The target is aldoketomutase from Bacillota, and the binder is a nanobody; residues in both are numbered sequentially along the chain shown, so the nanobody numbers follow no standard antibody scheme.

Target sequence: MKFDHFNFNVLDLEKSLAFYKEALGLEPVRRKEGDGFTLVYLGDGTGGFALELTWMHGRTEKYDLGEGEFHLALTTADIEAAHKKHEQMGCICFENPAMGIYFIEDPDGYWIEIVPQR

Starting nanobody sequence: QVQLVESGGGLVQAGGSLRLSCAVSGRILKNLVVGWFRQAPGKEREFVATILWFLGMPLYADSVKGRFTISRDTAKNMVFLQMNSLKIEDTALYYCAVQNSKRVKLTEDEEYYDYWGQGTQVTVSS

The two are predicted to dock like this:
Amino acid sequence: MKFDHFNFNVLDLEKSLAFYKEALGLEPVRRKEGDGFTLVYLGDGTGGFALELTWMHGRTEKYDLGEGEFHLALTTADIEAAHKKHEQMGCICFENPAMGIYFIEDPDGYWIEIVPQR
Amino acid sequence: QVQLVESGGGLVQAGGSLRLSCAVSGRILKNLVVGWFRQAPGKEREFVATILWFLGMPLYADSVKGRFTISRDTAKNMVFLQMNSLKIEDTALYYCAVQNSKRVKLTEDEEYYDYWGQGTQVTVSS
Repeated sequence: MKFDHFNFNVLDLEKSLAFYKEALGLEPVRRKEGDGFTLVYLGDGTGGFALELTWMHGRTEKYDLGEGEFHLALTTADIEAAHKKHEQMGCICFENPAMGIYFIEDPDGYWIEIVPQR
Repeated sequence: QVQLVESGGGLVQAGGSLRLSCAVSGRILKNLVVGWFRQAPGKEREFVATILWFLGMPLYADSVKGRFTISRDTAKNMVFLQMNSLKIEDTALYYCAVQNSKRVKLTEDEEYYDYWGQGTQVTVSS
């Protein structure tokens, strides 16, 4: 078995696409149109694991993330530069200096952990 | 917006155990950070432990690592400080404090904590 993707349901697809491109450098690698929904798969350039964004057409209510005890993590070679960018974007929601990590929040309230490579 | 009530303080012998509670009420955010600080007579207030509510990630002062455990119960809106192997130098007024902000930090720095409880006294005797 191999990891393939993880999904976030999003309220505004174009807003989320802009966020993931600017914050994380993630780009669409596959798109699927269904009856009442759109799927976009975001890649990191490796051709492997993807973040799937699901846009349900016509939904206006925010998604209830429950307890929200889950998150996505990405590594970066330059966490200082990433932090500066995310500071300017105003998307940082939690910092743990002792572990050398921090989290950003996407437009729908999903938390993403930013981890130094190695 | 957030109210804090500490409880569980008291008199305990050295080597004993005590559990402090902090009841958190009002608007509880995913970002909430809840910390414990203490102040002994004639000393500056010092950091003990803190926890990120959402993920349960803790941070401890070196002086309490391995003896104290911070935890939360999201169903009861409670944060606990389990204090084991108590020493006379642990005698202090213990405060619960929170960061109630869109951006929070797991930190020892008390200036990041916006709201403070009244404190609960812990007295460790020989």

Nothing here has been measured in a laboratory: the structures are computed models, and each effect is called from how favorably a structure prediction model rates the interface.

The first candidate carries p.Val104Ile. Position 104 lies in CDR3, the third hypervariable loop of the nanobody. In the parent sequence, the backbone of Val104 hydrogen-bonds to the backbones of the target's Cys93 and Glu95, strand-to-strand fashion, while its side chain rests against the target's Phe94. The complex between the target and the p.Val104Ile variant is predicted to bind less tightly than the parent, so valine stays. In the model, Ile104 keeps both backbone hydrogen bonds and the Phe94 contact, so the contact list does not explain the drop. Isoleucine is one carbon larger than valine, and a plausible inference is that this spot has little room for the extra bulk.

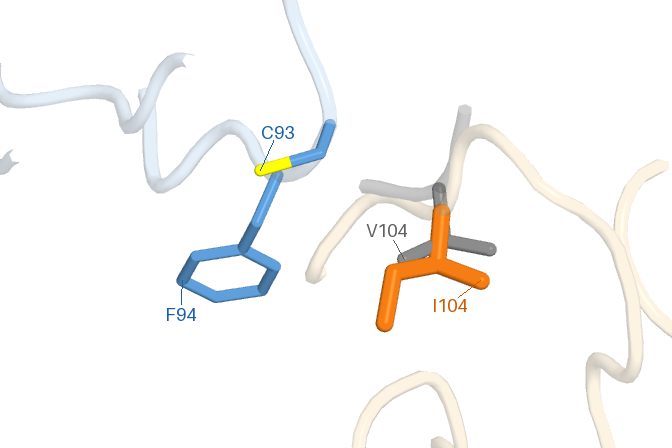
Close-up of p.Val104Ile with target residues Cys93 and Phe94; the old side chain is gray, the new one orange and the target blue. Dashes in these pictures mark polar contacts in a single prediction; a bond that most other predictions lack is treated as absent in the text.

The next candidate returns to the same position with p.Val104Thr. The residue being replaced is again Val104, with its backbone paired to the target's Cys93 and Glu95 and its side chain against Phe94. Threonine has nearly the same size and shape as valine but carries a hydroxyl group. With p.Val104Thr, the predicted affinity of the binder for the target rises, and Thr104 enters the parent sequence. The backbone hydrogen bonds remain, but the side chain no longer packs on Phe94. Elsewhere, the binder's Val33 now packs on Phe94, while its Met57 lets go of that residue. One reading is that a compact, somewhat polar side chain suits this position, with Phe94 covered by a neighbor instead.

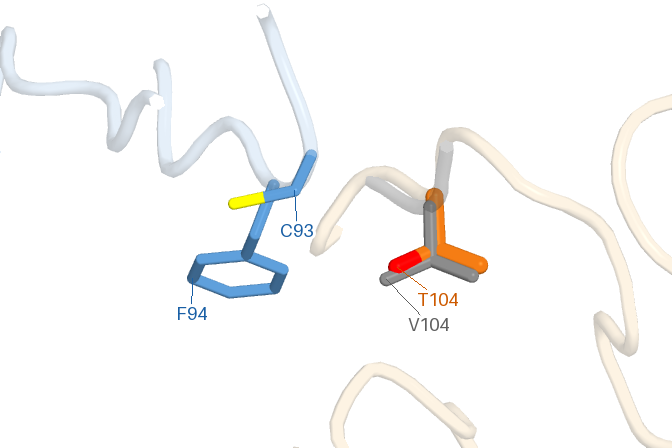
Close-up of p.Val104Thr with target residues Cys93 and Phe94.

Position 104 is tested once more, now with p.Thr104Phe. Thr104 contributes its two backbone hydrogen bonds, to Cys93 and Glu95, and little through its side chain. The swap puts a large aromatic ring in place of a small polar group. Predicted affinity for the p.Thr104Phe variant goes down, and by a wide margin, so the parent sequence keeps threonine. The model no longer places this residue reliably against the target, which means no new contacts can be read from it. Bulk is the likely problem, in keeping with the result for isoleucine.

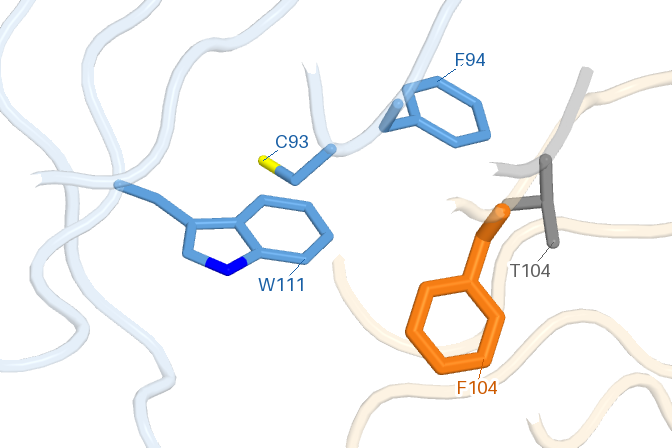
Close-up of p.Thr104Phe with target residues Cys93, Phe94 and Trp111.

Another candidate combines three swaps: p.Lys30Arg in CDR1, and p.Phe54Val and p.Met57Glu in CDR2. In the parent sequence, Lys30 packs on the target's Trp111, Phe54 touches Gly68, Glu69 and Trp111, and Met57 packs on Phe103. The predicted outcome of the three together is no real change in binding to the target, and the parent sequence is kept. Arg30 still lies on Trp111 and adds side-chain hydrogen bonds to the backbones of Gly68 and Gly109. Val54 keeps Gly68 and Trp111 but loses Glu69. Glu57 gives up Phe103 and only grazes Asn96 and Met99, while the binder's Lys105 picks up a contact with Glu95. Gains and losses may be cancelling here, but a combined test cannot show which swap helps and which hurts.

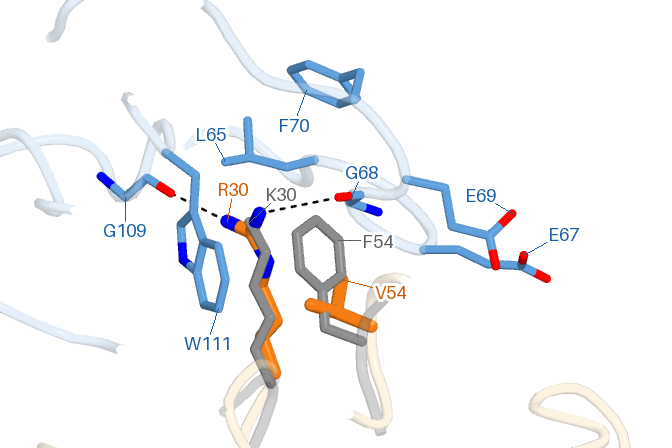
Close-up of p.Lys30Arg and p.Phe54Val with target residues Leu65, Glu67, Gly68, Glu69, Phe70, Gly109 and Trp111.

A second triple candidate carries p.Asn31Val in CDR1, p.Leu55Met in CDR2 and p.Arg103Ile in CDR3. The side chain of Asn31 hydrogen-bonds to the backbone of the target's Cys93 and packs on Trp111. Leu55 sits against His71 and Phe103. Arg103 forms salt bridges with Glu87 and Glu95 and also packs on Ile92. If all three swaps are engineered into this binder, the target is expected to find it a much looser partner, so none is carried forward. None of the three new residues is placed with confidence, so their contacts cannot be compared. Replacing Arg103 removes a positive charge that faced two acidic residues, which probably costs something, but the data do not divide the loss among the three.

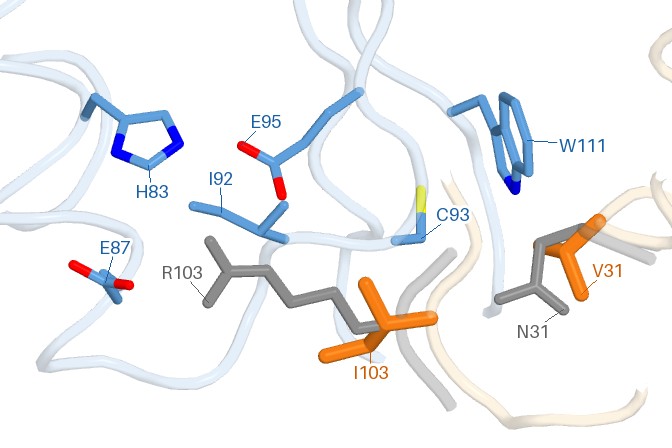
Close-up of p.Arg103Ile and p.Asn31Val with target residues His83, Glu87, Ile92, Cys93, Glu95 and Trp111.

Attention returns to CDR1 with p.Lys30Tyr. In the parent sequence, Lys30 lays its long chain against the target's Trp111. Tyrosine offers an aromatic ring and a hydroxyl group but no positive charge. The modelled complex between the target and the p.Lys30Tyr variant binds less tightly than the parent, and lysine stays. Yet Tyr30 makes more contacts than Lys30 did: it packs on Glu67, Gly68 and Trp111, and its side chain hydrogen-bonds to the backbone of Gly66. A longer contact list is therefore no guarantee of a better prediction. The likely cost is the lost positive charge, since this part of the target includes the acidic residues Glu67, Glu69 and Glu105.

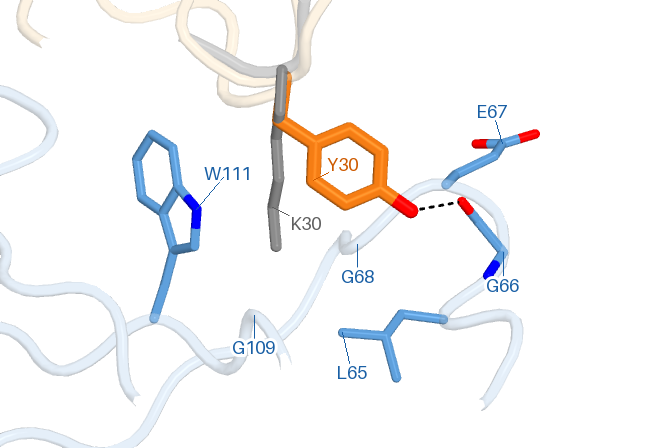
Close-up of p.Lys30Tyr with target residues Leu65, Gly66, Glu67, Gly68, Gly109 and Trp111.

In CDR3, the next swap is p.Lys105Val. Lys105 packs on the target's Pro97, using the greasy part of its side chain. With p.Lys105Val, the predicted affinity of the binder for the target stays where it was, and the parent sequence is unchanged. Val105 also packs on Pro97. That shared contact suggests that the charged end of the lysine was doing little work here.

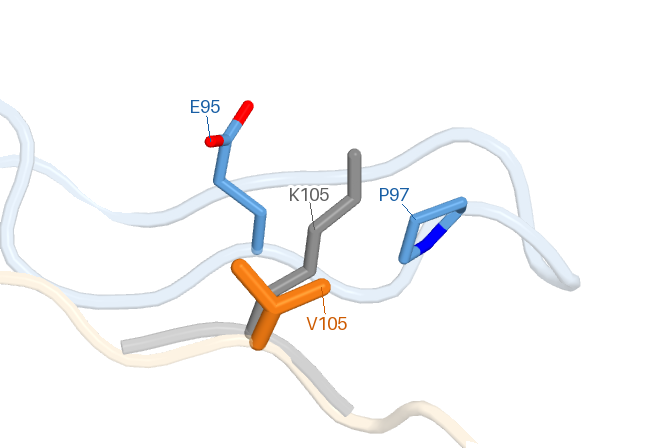
Close-up of p.Lys105Val with target residues Glu95 and Pro97.

The following candidate carries p.Asn31Val alone. In the parent sequence, the side chain of Asn31 hydrogen-bonds to the backbone of the target's Cys93 and packs on Trp111. Valine is similar in size but cannot form that hydrogen bond. Predicted affinity for the p.Asn31Val variant goes down sharply, and asparagine is retained. Val31 still packs on Trp111 and now on Cys93 too, so contact area is not obviously what is missing. The lost hydrogen bond is the probable cause. This single swap also shows that p.Asn31Val is damaging by itself, though not how much the other two swaps added to the earlier triple.

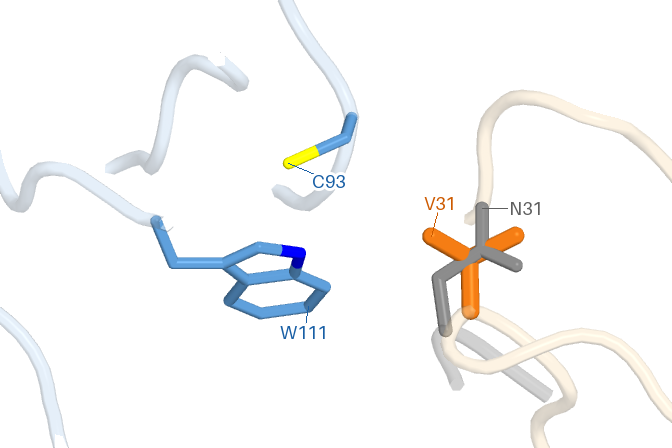
Close-up of p.Asn31Val with target residues Cys93 and Trp111.

Next comes p.Leu106Phe, also in CDR3. Leu106 packs on the target's Phe94 and Asn96, and its backbone hydrogen-bonds to that of Glu95. The predicted outcome of p.Leu106Phe is a loss of binding to the target, so leucine stays. Phe106 reproduces every direct contact of Leu106, but the binder's Met57 loses its packing on Phe103. The larger ring may be disturbing its surroundings, although the contacts do not settle the matter.

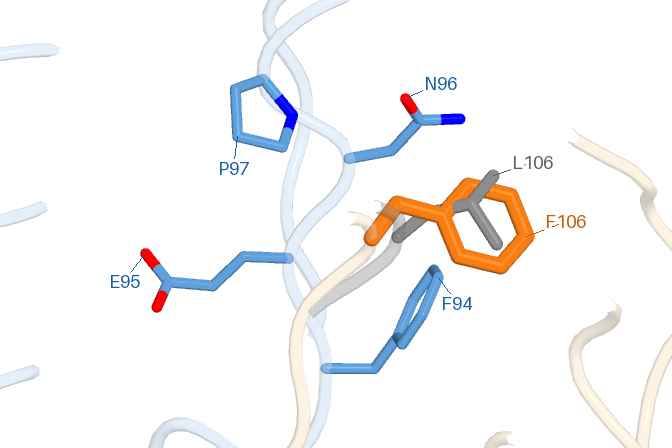
Close-up of p.Leu106Phe with target residues Phe94, Glu95, Asn96 and Pro97.

Position 30 is now tried with p.Lys30Val. The lysine packs on the target's Trp111 in the parent sequence, and valine is shorter and uncharged. If p.Lys30Val is engineered into this binder, the target is predicted to find it a far looser partner, and the swap is dropped. Val30 still packs on Trp111, so that contact alone cannot be what makes lysine useful. As with tyrosine, the missing positive charge is the likeliest explanation.

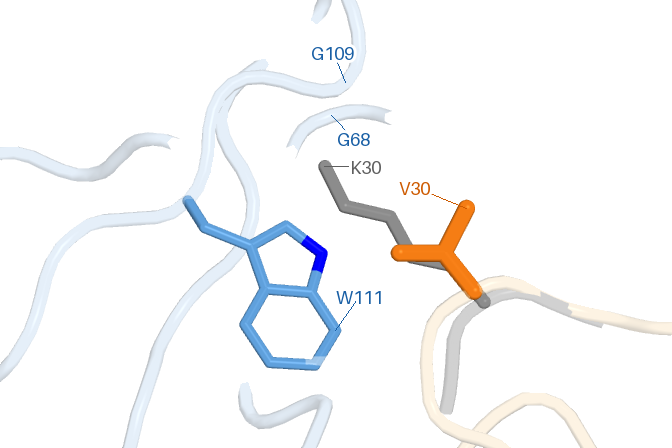
Close-up of p.Lys30Val with target residues Gly68, Gly109 and Trp111.

A further candidate combines p.Trp53Leu in CDR2 with p.Lys105Val and p.Glu108Ala in CDR3. Lys105 packs on the target's Pro97, while neither Trp53 nor Glu108 has a steady contact with the target. The complex between the target and this triple variant is predicted to bind more tightly than the parent, and all three swaps are carried forward. Val105 packs on both Glu95 and Pro97, Leu53 and Ala108 remain without steady contacts, and the binder's framework residue Thr74 gains a hydrogen bond to Glu67. Because p.Lys105Val made no real difference when tested alone in the earlier parent, the gain may depend on the other swaps or on the combination. The contacts do not say which.

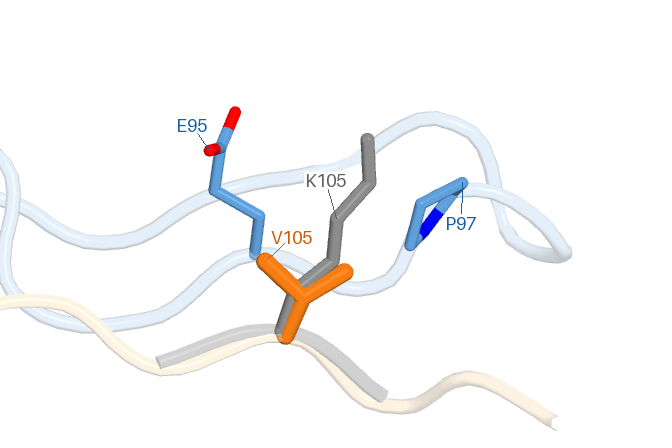
Close-up of p.Lys105Val with target residues Glu95 and Pro97.

In this new parent sequence, p.Phe54Val is tested alone. Phe54, in CDR2, now only grazes the target's Glu67 and Glu69. With p.Phe54Val, the predicted affinity of the binder for the target rises, and Val54 joins the parent sequence. Val54 packs on Gly68 and Trp111, and Thr74 now packs on Glu67 instead of hydrogen-bonding to it. A smaller hydrophobic side chain seems to fit better against the glycine and tryptophan than the large phenylalanine ring does.

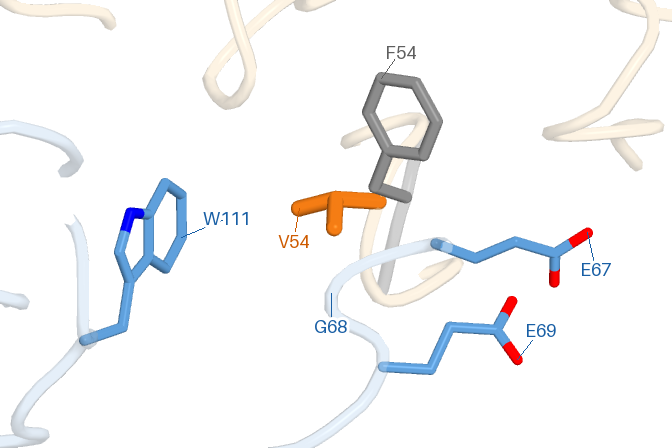
Close-up of p.Phe54Val with target residues Glu67, Gly68, Glu69 and Trp111.

Toward the end of CDR2, the next swap is p.Leu59Arg. Leu59 makes only a marginal contact with the target's Ala98. Predicted affinity for the p.Leu59Arg variant stays the same, and leucine is kept. Arg59 has no steady contact with the target. Elsewhere, Met57 gains packing on Asn96 while Thr74 loses a hydrogen bond to Glu69. A position this peripheral probably has little influence on binding.

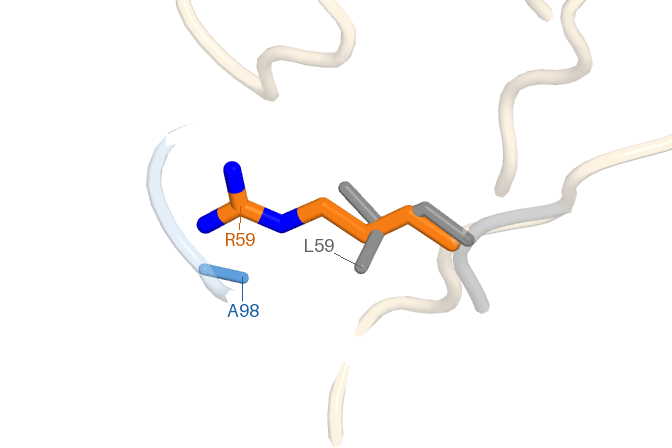
Close-up of p.Leu59Arg with target residue Ala98.

CDR3 is revisited with p.Lys102His. Lys102 lightly touches the target's Ile92 and Cys93. The predicted outcome of p.Lys102His is no real change in binding to the target, so the parent sequence stands. His102 makes the same light contacts, which fits a position where the side chain matters little.

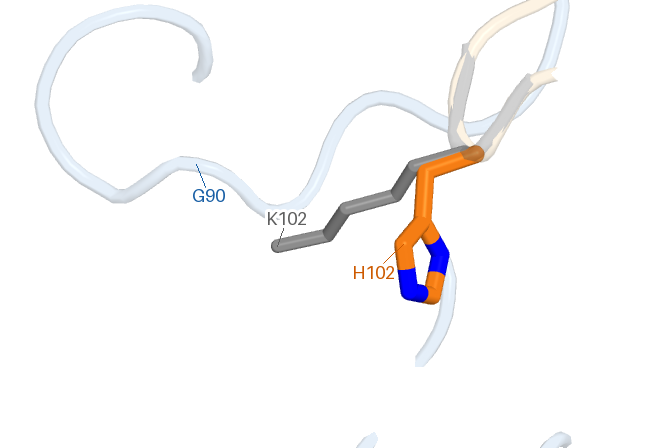
Close-up of p.Lys102His with target residue Gly90.

Position 106 is then given an acidic residue, p.Leu106Glu. Leu106 packs on the target's Phe94 and Asn96, with its backbone hydrogen-bonded to Glu95. If p.Leu106Glu is engineered into this binder, the target is expected to find it a looser partner, and leucine is retained. Glu106 keeps all the contacts of Leu106 and even adds a hydrogen bond to Asn96. The likely cost is placing a negative charge against hydrophobic Phe94, close to the target's own Glu95.

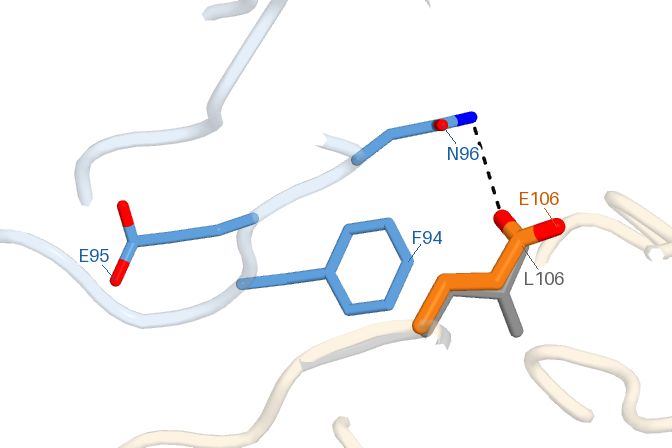
Close-up of p.Leu106Glu with target residues Phe94, Glu95 and Asn96.

In CDR1, p.Lys30Arg is now tried by itself. In the current parent sequence, the side chain of Lys30 hydrogen-bonds to the backbone of the target's Gly109 and packs on Trp111. The modelled complex between the target and the p.Lys30Arg variant binds as tightly as the parent, and lysine stays. Arg30 keeps both interactions and adds packing on Leu65. Unlike tyrosine and valine, arginine preserves the positive charge, which supports the view that charge matters here.

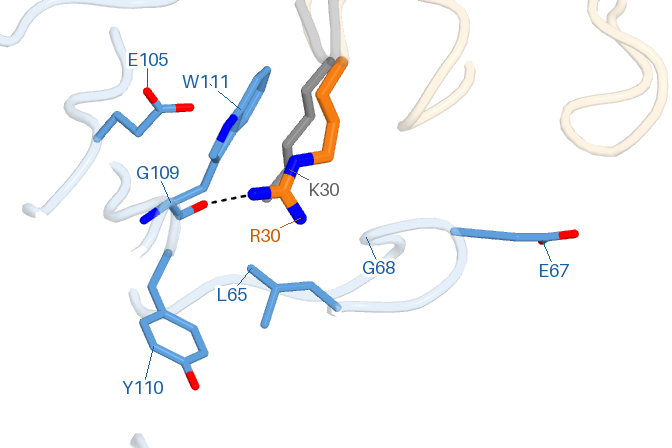
Close-up of p.Lys30Arg with target residues Leu65, Glu67, Gly68, Glu105, Gly109, Tyr110 and Trp111.

CDR2 is probed again with p.Leu55Ile. Leu55 packs on three target residues: Glu69, Phe103 and Trp111. Isoleucine has the same number of atoms but branches nearer the backbone. With p.Leu55Ile, the predicted affinity of the binder for the target falls, and leucine remains. Ile55 keeps only Phe103, while Met57 gains a contact with Asn96. The change in side-chain shape probably costs the other two contacts.

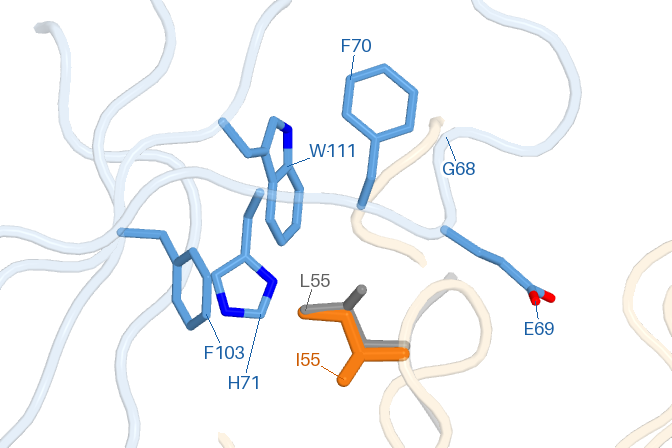
Close-up of p.Leu55Ile with target residues Gly68, Glu69, Phe70, His71, Phe103 and Trp111.

Another combination joins p.Asn31Tyr in CDR1 with p.Leu52Phe and p.Leu55Ile in CDR2. The side chain of Asn31 hydrogen-bonds to the backbone of the target's Cys93 and packs on Trp111. Leu52 packs on Phe94 and Trp111, and Leu55 on Glu69, Phe103 and Trp111. Predicted affinity for this triple variant goes down by a large margin, and the parent sequence is left as it was. Tyr31 packs on Cys93, Glu105 and Trp111 and hydrogen-bonds to Glu105, but the bond to the Cys93 backbone is gone. Phe52 holds the contacts of Leu52, and Ile55 loses Glu69. Lys30 gains a salt bridge with Glu105, Val54 trades Gly68 for Glu69, and Met57 trades Phe103 for Asn96. Since p.Leu55Ile is unfavorable alone and p.Asn31Val showed the likely value of the Cys93 hydrogen bond, both positions probably contribute to the loss; the share due to p.Leu52Phe is unknown.

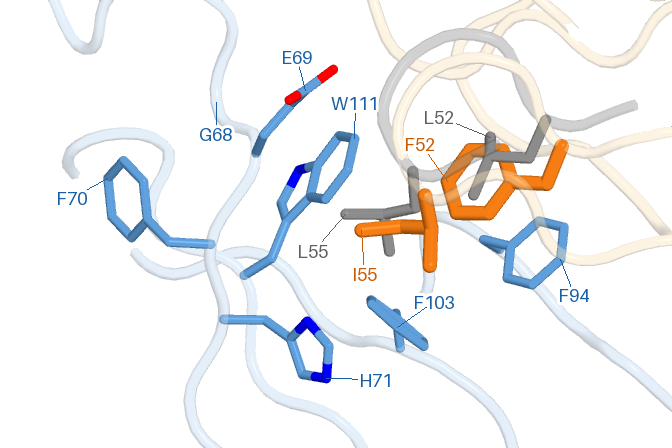
Close-up of p.Leu55Ile and p.Leu52Phe with target residues Gly68, Glu69, Phe70, His71, Phe94, Phe103 and Trp111.

The best design overall is therefore the parent sequence that took up p.Phe54Val. It differs from the starting nanobody by p.Val104Thr, p.Trp53Leu, p.Lys105Val, p.Glu108Ala and p.Phe54Val, and it is predicted to bind far more tightly than the start.

Best nanobody sequence: QVQLVESGGGLVQAGGSLRLSCAVSGRILKNLVVGWFRQAPGKEREFVATILLVLGMPLYADSVKGRFTISRDTAKNMVFLQMNSLKIEDTALYYCAVQNSKRTVLTADEEYYDYWGQGTQVTVSS

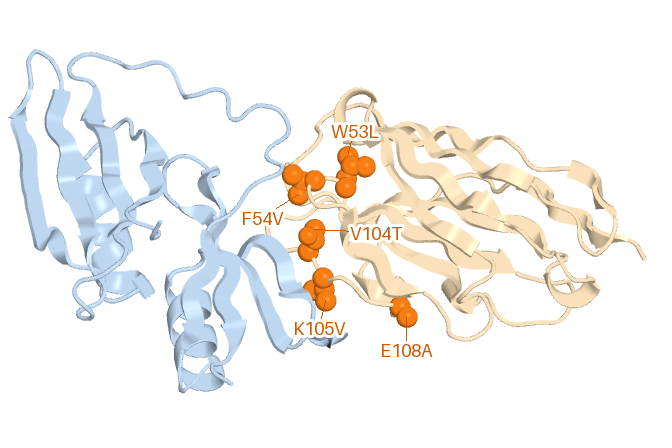
The whole complex of the best design, with the target pale blue, the binder pale orange and the side chains that differ from the start shown as orange spheres.

What does this target want from a binder? The predictions favor a CDR3 strand that pairs with the target's backbone at Cys93 and Glu95. At position 104 within it, they favor a compact side chain, threonine over valine, and disfavor isoleucine and especially phenylalanine. Position 106 should stay leucine, since both a larger ring and a negative charge are predicted to weaken binding. Position 105 accepts lysine or valine against Pro97. Arg103 is worth keeping for its salt bridges with Glu87 and Glu95, though it was only ever replaced alongside other residues. In CDR1, position 30 needs a positive charge near Trp111, from lysine or arginine, and position 31 needs asparagine for its hydrogen bond to the backbone of Cys93. In CDR2, leucine suits position 55 and a small hydrophobic residue suits position 54, while positions 52 and 57 remain unresolved because they were changed only in combinations. The main things to avoid are bulk at position 104, loss of charge at position 30 and loss of the asparagine at position 31. Extra contacts elsewhere are not predicted to make up for those losses.